# Nanobody recognition of a DUF3630 family protein

The target is a DUF3630 family protein from *Fodinibius*, possibly a single domain of it.

Target sequence: MKNTNTVLIQKDNLCIEQCSCCDNIHLMYQSLLLKFTPESFADFEAALSKLDFENRAITFGDGTDKMLINTPQKEIQLCFTKKEFELLRQSLKEALLMLEVSHILYG

Starting nanobody sequence: QVQLVESGGGLVRTGGSLRLSCAASGSISEIYLAKWYRQAPGLQREWIATIYIDGSTKYASSVEGRFTGSRENEETVYLYLNNLEPEDTAVYYCEVYNGDFSDYYWGQGTQVTVSS

A model of the two together, with the target as the first chain:
């Protein structure tokens, strides 16, 4: 099968693609594959843009600071260091810009 | 299962005020953002407000200055409707995003009727 996905962002171990068949967006980061509609992707970026790592981070028993982000399954939370969170947030913002450029150029 | 319950609607005269609420039940631990929509008879659904986790808000131009969104707590948001006009008559819906990657939660809506 030919690859029909459009890569919006590729950094380190983070990749964001849009599926040409349904316009859904796939975020691949570390062990995670997260799937979004275009609307839910924009809302995810908007939500994370309003979070402040220093105010929300929890210090774990090993002394590391991590931010927890809820998922629809309450037993599962996403867990990020500051650097991981900042990379994620910036990558979401850049992917949205790429989606906006794509709509302007190709409709 | 998560359930959203909108409430606070009713019949009010022009110039009146109402407070709508949207409460999540079940296992939602935190509302990252909530959106308010309304749908008048025979019209398309209209986005009117978004309330973010940090308390910041956005409004449609049709309601800015008259409507105010706020958060009560991690599971409840409000929409204050002031200086209501007959054109505000609609069913008001709340949509909640709690980190869901592809699903949103909607209630059945709450009716607001503004009489002249």
């Amino acid at each position: 099968m030919k690859n029909t996905n459009t890569v919006l962002i590729q950094k380190d171990n983070l990749c964001i693609e849009q599926c040409s068949c349904c316009d859904n967006i796939h975020l691949m980061y570390q062990s995670l594959l997260l799937k979004f509609t275009p609307e839910s992707f924009a809302d995810f970026e908007a939500a994370l843009s309003k979070l402040d790592f220093e105010n929300r981070a929890i210090t774990f028993g090993d002394g590391t600071d991590k931010m927890l982000i809820n998922t629809p399954q309450k037993e599962i939370q996403l867990c990020f260091t500051k650097k991981e969170f900042e990379l994620l947030r910036q990558s979401l913002k850049e992917a949205l810009l790429m989606l906006e450029v794509s709509h302007i150029l190709y409709g | 299962q998560v359930q959203l319950v909108e409430s606070g609607g009713g019949l009010v005269r022009t110039g009146g005020s109402l407070r709508l609420s949207c409460a999540a039940s079940g296992s939602i631990s935190e509302i990252y953002l909530a959106k308010w929509y309304r749908q008048a008879p025979g019209l398309q659904r209209e986005w009117i407000a978004t309330i973010y986790i940090d308390g910041s808000t956005k409004y449609a131009s049709s309601v800015e200055g008259r409507f105010t969104g706020s958060r009560e707590n991690e599971e409840t948001v409000y929409l204050y409707l002031n200086n209501l006009e007959p054109e505000d008559t609609a069913v008001y819906y709340c949509e909640v995003y709690n980190g869901d990657f592809s699903d949103y939660y909607w209630g059945q809506g709450t009716q607001v009727t503004v009489s002249s």

The site centres on a helical face, where hydrophobic target residues F44, A47 and L48 lie between acidic E39 and D43 and basic K50 and R56. The target's strand and loop segments L34–T37 and I69–K74, together with L78, complete it.

Numbering is sequential along each chain and follows no antibody scheme. All structures and outcomes described here are computed predictions, plausible but untested by experiment. Each round applies swaps to the parent, the best design so far.

## Round 1: K35R and Y97F

The K35R/Y97F variant is predicted to bind far more strongly than the starting design. Binder R35 keeps the salt bridge to target D43 but loses that to E39. Without its hydroxyl, the binder's ring at 97 still meets target D43 and F44, trading A47 for S40, and may be easier to bury. Both swaps carry forward.

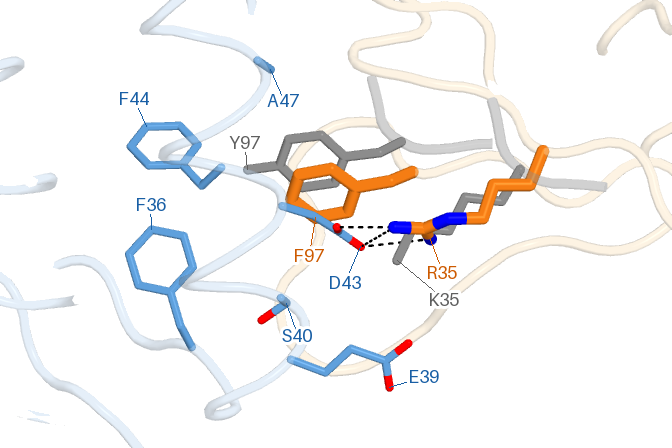
Y97F and K35R beside target E39, D43 and F44, with old side chains gray, new ones orange and target residues blue. Only one of the repeated predictions is pictured each time, with dashes for its possible hydrogen bonds; a bond that most other predictions lack is treated as absent in the text.

## Round 2: R35G and S56Y

Given R35G and S56Y, the nanobody is expected to bind far worse. No reliable pose emerges. Glycine cannot reproduce the salt bridge to target D43, a plausible cost, whereas binder S56 only grazes target K50 in the parent.

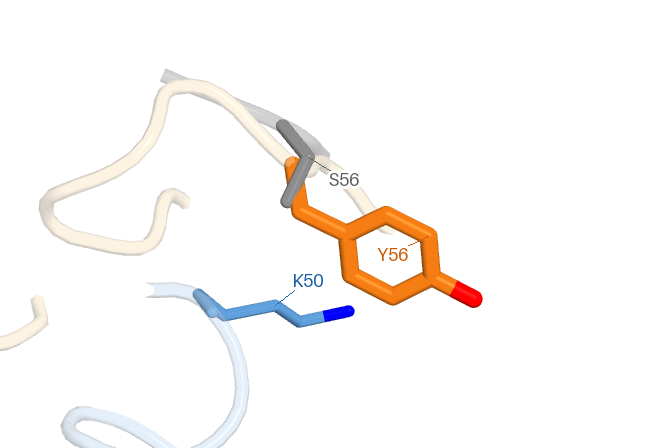
S56Y near target K50, overlaid on the parent's pose.

## Round 3: E30D, R35K and N98L

E30D, R35K and N98L appear to impair predicted binding severely. Binder D30 still bridges to target R56, the restored lysine pairs with target E39 and D43, and binder L98 still meets target P72. Binder Y32, however, loses target F44 and A47, suggesting poorer hydrophobic packing.

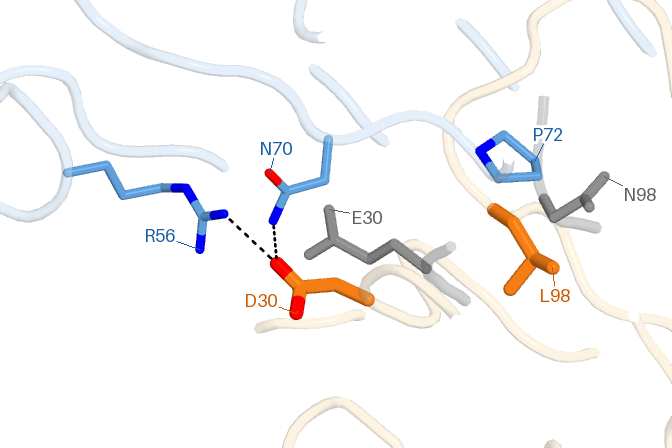
E30D and N98L with target R56, N70 and P72.

## Round 4: Y32F and D100P

With Y32F and D100P, the target is expected to find the nanobody a tighter partner. Binder F32 gives up a hydrogen bond to the target N70 backbone but stays against F44, A47 and I69. Binder position 100 moves from target P72 to F44 and T71. Shedding polar groups probably suits this hydrophobic patch, and both swaps join the parent.

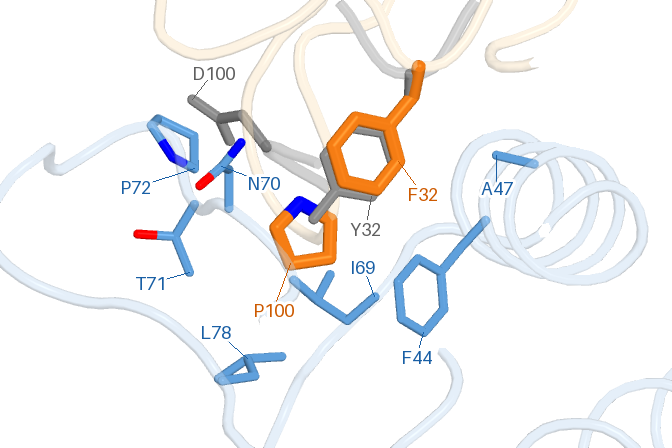
Y32F and D100P with target F44, A47, I69 and T71.

## Round 5: S29G and S56E

Predicted binding of the S29G/S56E variant is on par with the parent's. Binder G29 loses serine's hydrogen bond to the target T71 backbone, while binder E56 gains a salt bridge to target K50. The effects may cancel, and neither swap is kept.

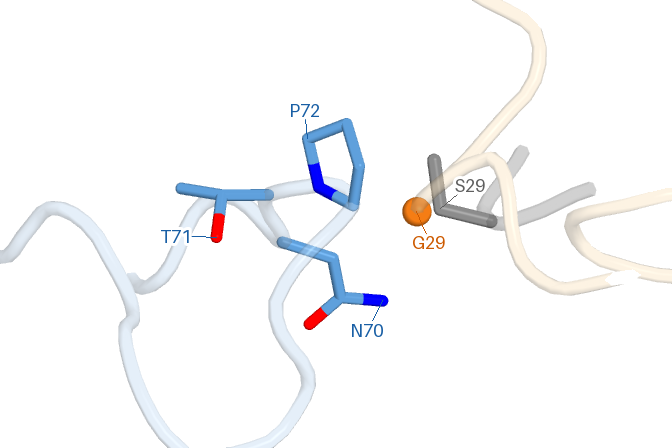
S29G beside target N70, T71 and P72.

## Round 6: S27Y and N98D

Given S27Y and N98D, the nanobody is expected to bind much as before. Binder Y27 replaces a hydrogen bond to target K74 with packing against P72 and K74. It also bonds to the target T71 backbone, but binder S29 stops doing so. Binder position 98 remains peripheral, and the parent stands.

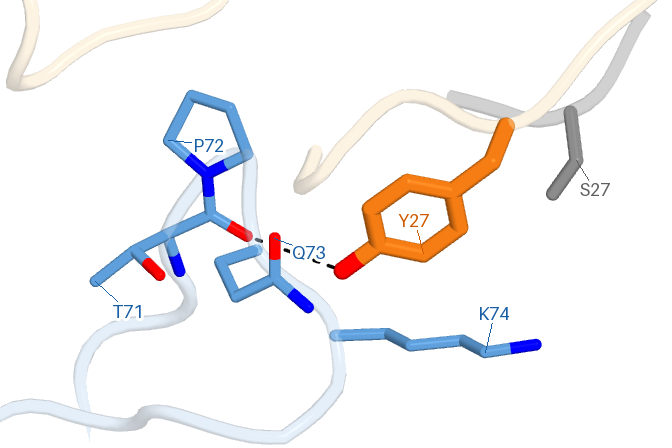
S27Y beside target T71, P72 and K74.

## Round 7: N98T and S102I

N98T and S102I appear to weaken modelled binding. Binder T98 stays marginal, while I102, unlike serine, rests against target K35, F36 and T37. These added contacts do not explain the decline.

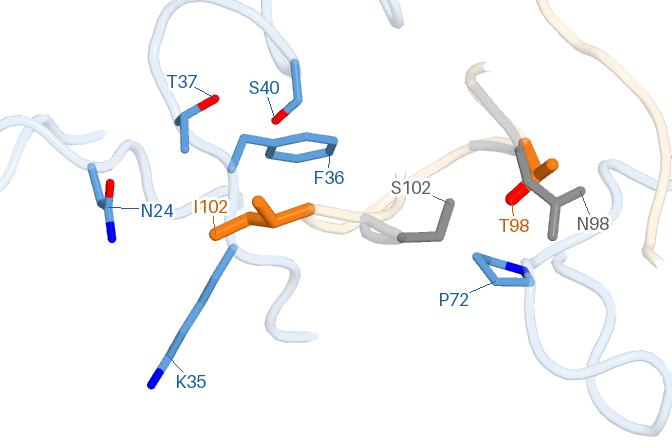
S102I and N98T near target K35, F36, T37 and P72, with the parent overlaid on the new pose.

## Round 8: E30D and F32Q

E30D and F32Q make the nanobody a far looser predicted partner. Its placement is uncertain. Polar glutamine probably substitutes poorly for a ring against target F44, A47 and I69, and aspartate shortens the reach toward target R56.

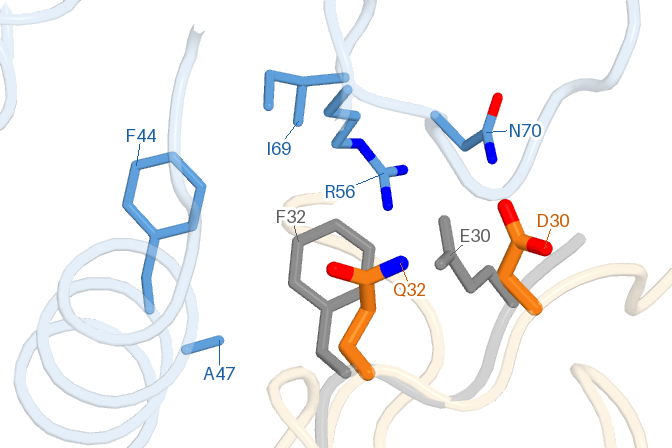
F32Q and E30D near target F44, R56 and I69, overlaid on the parent's pose.

## Round 9: L33F, S56Y and P100I

For the L33F/S56Y/P100I variant, computed binding is far weaker than the parent's. Binder F33 still meets target D43, binder Y56 lies against target K50, and binder I100 reaches target L34, F36 and L78. Lost contacts with target A47, T71 and K74 suggest that the extra bulk disturbs the surrounding fit.

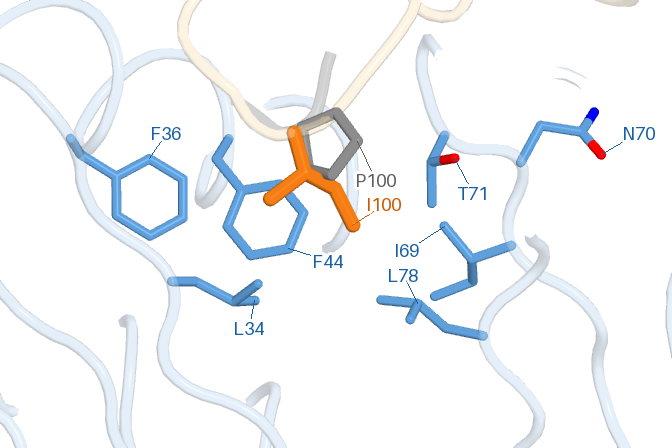
P100I among target L34, F36, F44 and L78.

## Round 10: S29A, E30G and P100F

Given S29A, E30G and P100F, the nanobody is predicted to bind worse. Binder A29 exchanges target T71 for N70 and K74, while binder F100 leaves target F44 and gains L34 and P72. Glycine removes the salt bridge to target R56, which may outweigh the new packing.

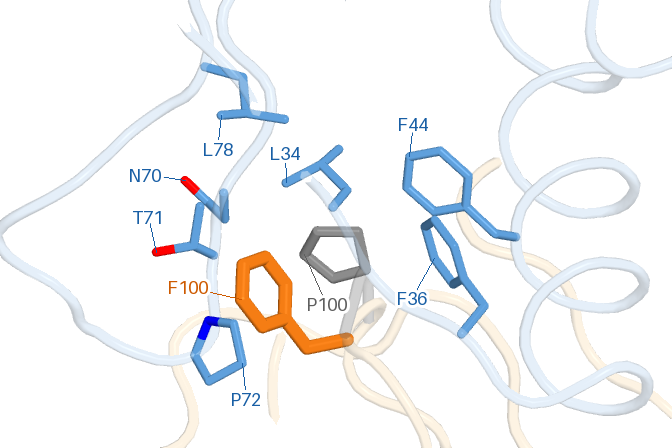
P100F with target L34, F44, T71 and P72.

## Round 11: I53V and Y104L

I53V and Y104L appear to leave predicted binding about unchanged. Binder V53 retains target L51 and trades A47 for K50. Binder L104 loses tyrosine's contacts with target E39, S40 and D43, suggesting that these are dispensable or compensated here. Neither swap is retained.

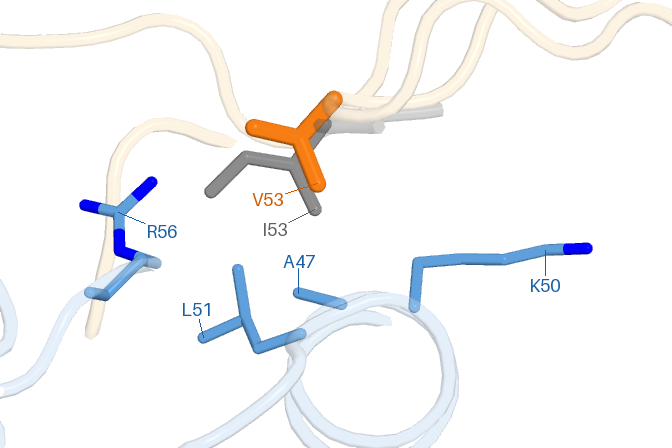
I53V beside target A47, K50 and L51.

## Round 12: F97L, G99F and S102A

With F97L, G99F and S102A, the target is expected to find a much looser partner. Binder L97 loses target S40 and F44, while binder A102 gains target F36. Binder F99 reaches target L34, F44, I69 and L78, perhaps displacing binder P100, which leaves target F44.

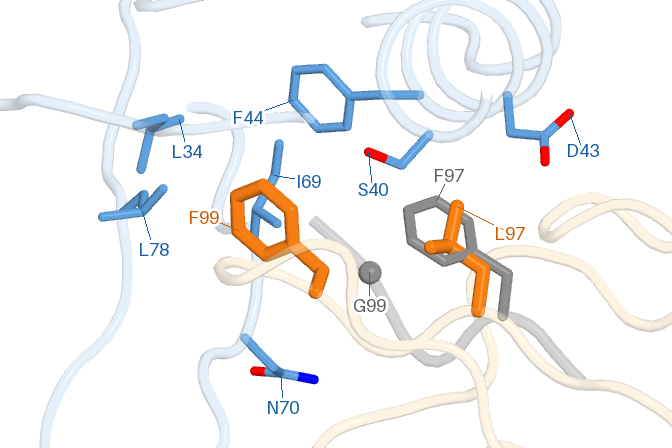
G99F and F97L with target L34, D43, F44 and L78.

## Round 13: G99F and Y104E

Modelled binding of the G99F/Y104E variant falls far below the parent's. Binder F99 again adds packing, including against target L34 and L78. Binder E104 forfeits the hydrogen bond to target D43 and brings negative charge near E39. Repulsion and the loss of a flexible glycine may both contribute.

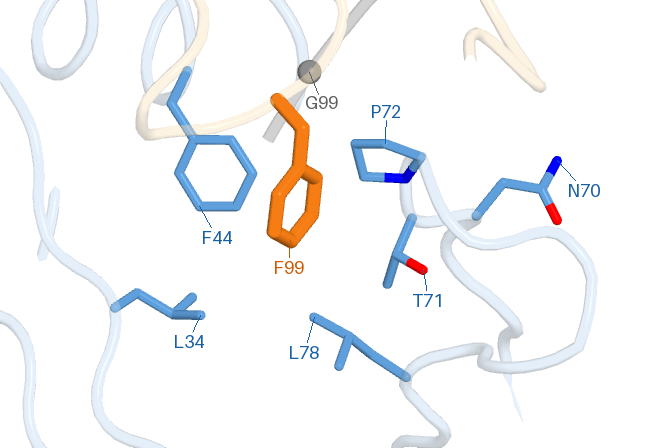
G99F among target L34, T71, P72 and L78.

## Round 14: E30D, P100D and S102G

Given E30D, P100D and S102G, the nanobody is expected to bind less well. Binder D30 preserves the bridge to target R56, and the binder G102 backbone bonds to target S40. Binder D100 retreats from target F44 and T71 to P72, consistent with a charge avoiding hydrophobic surface.

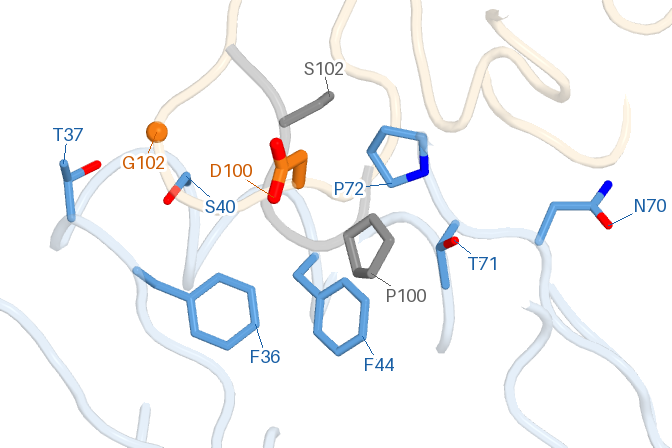
P100D and S102G with target S40, F44 and P72.

## Round 15: N98T, F101T and S102N

N98T, F101T and S102N appear to improve predicted binding. Binder T101 leaves target T71 and P72 to lie along L34–F36, hydrogen bonding to the target K35 backbone and, through its own backbone, to target S40. Binder N102 adds bonds to target S40 and the T37 backbone, while binder T98 stays marginal. Small polar side chains seem to suit these backbone groups, and all three swaps carry forward.

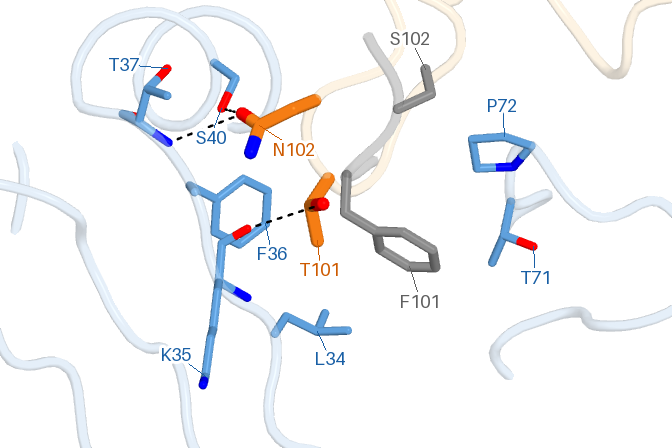
F101T and S102N beside target K35, F36, T37 and S40.

## Round 16: S27E, F32W and D54G

S27E, F32W and D54G yield a far looser predicted partner. No dependable pose is found. Tryptophan may overfill the space by target F44 and I69, although the other swaps also alter residues that contact target K74 and K50 in the parent.

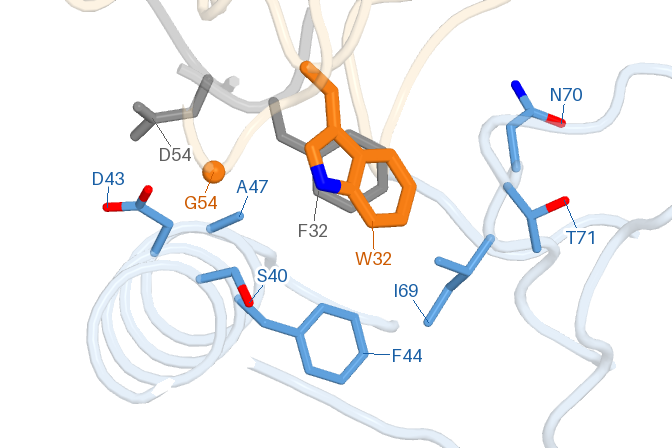
F32W and D54G with target F44, A47 and I69.

## Round 17: Y52L and Y104F

The Y52L/Y104F variant has far weaker computed binding than the parent. Its pose is unresolved. The swaps remove a ring lying against target K50 and a hydroxyl bonded to target D43. Round 11 tolerates losing that bond, which tentatively implicates Y52L, though the parent differs.

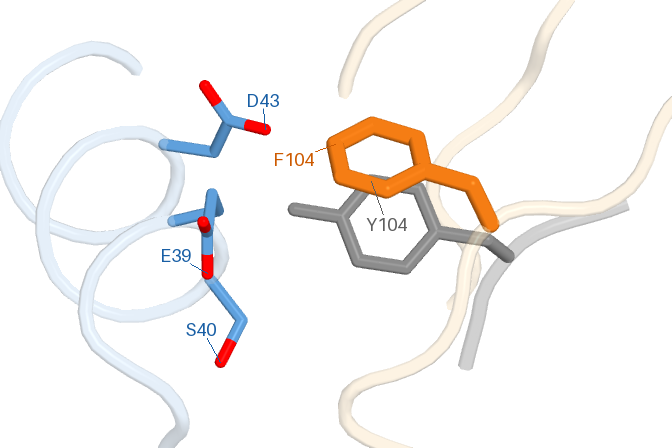
Y104F near target E39, S40 and D43, overlaid on the parent's pose.

## Round 18: Y52R and T101M

Given Y52R and T101M, the nanobody is predicted to bind far worse. It cannot be placed reliably. Arginine may repel target K50, and methionine lacks the hydroxyl that bonds to the target K35 backbone.

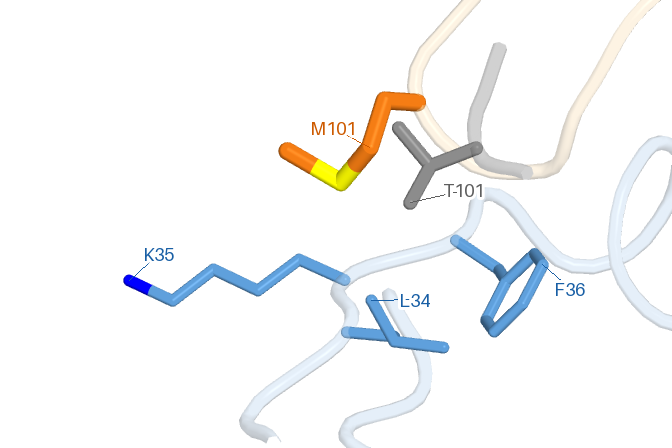
T101M near target L34, K35 and F36, overlaid on the parent's pose.

## Round 19: F32H and T101N

F32H and T101N appear to impair modelled binding greatly. Again the pose is uncertain. Histidine may be too polar for target F44, L48 and I69, and asparagine may not reproduce threonine's fit along target L34–F36.

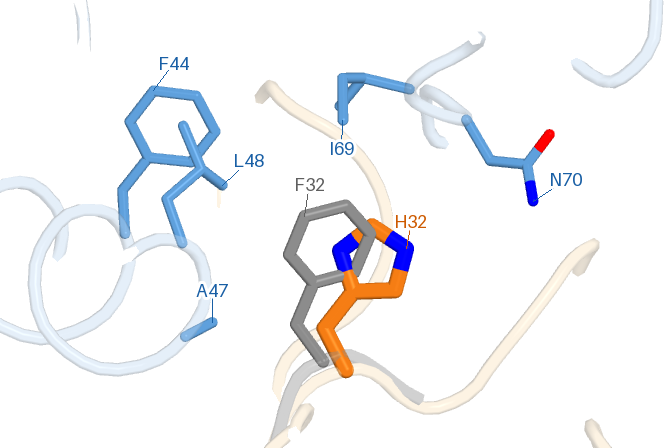
F32H near target F44, L48 and I69, overlaid on the parent's pose.

## The resulting design

The best design comes from round 15 and is predicted to bind far better than the start. It carries Y32F, K35R, Y97F, N98T, D100P, F101T and S102N.

Final sequence: QVQLVESGGGLVRTGGSLRLSCAASGSISEIFLARWYRQAPGLQREWIATIYIDGSTKYASSVEGRFTGSRENEETVYLYLNNLEPEDTAVYYCEVFTGPTNDYYWGQGTQVTVSS

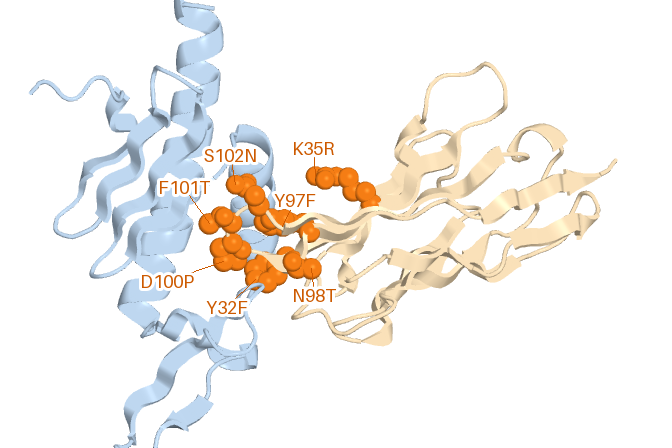
The final complex, with the target pale blue, the binder pale orange and side chains that differ from the start as orange spheres.

## What the target asks of a binder

Because no swap is tested alone, preferences at individual positions remain inferences. The predictions favor a hydrophobic centre of binder F32, F97 and P100 around target F44. They favor flanking salt bridges, from binder E30 to target R56 and binder R35 to target D43, with binder Y52 against target K50. Small polar residues, binder T101 and N102, supply hydrogen bonds to target S40 and the backbone of target K35 and T37.

Binder positions 27, 29, 53, 56 and 98 accept some variation. The predictions disfavor glutamine, histidine or tryptophan at binder position 32, shortening E30 or R35, replacing Y52, bulk at 99 or 100, and acid at 100 or 104. Added hydrophobic contact alone is a poor guide: the favored side chains match the size and polarity of the surface they face.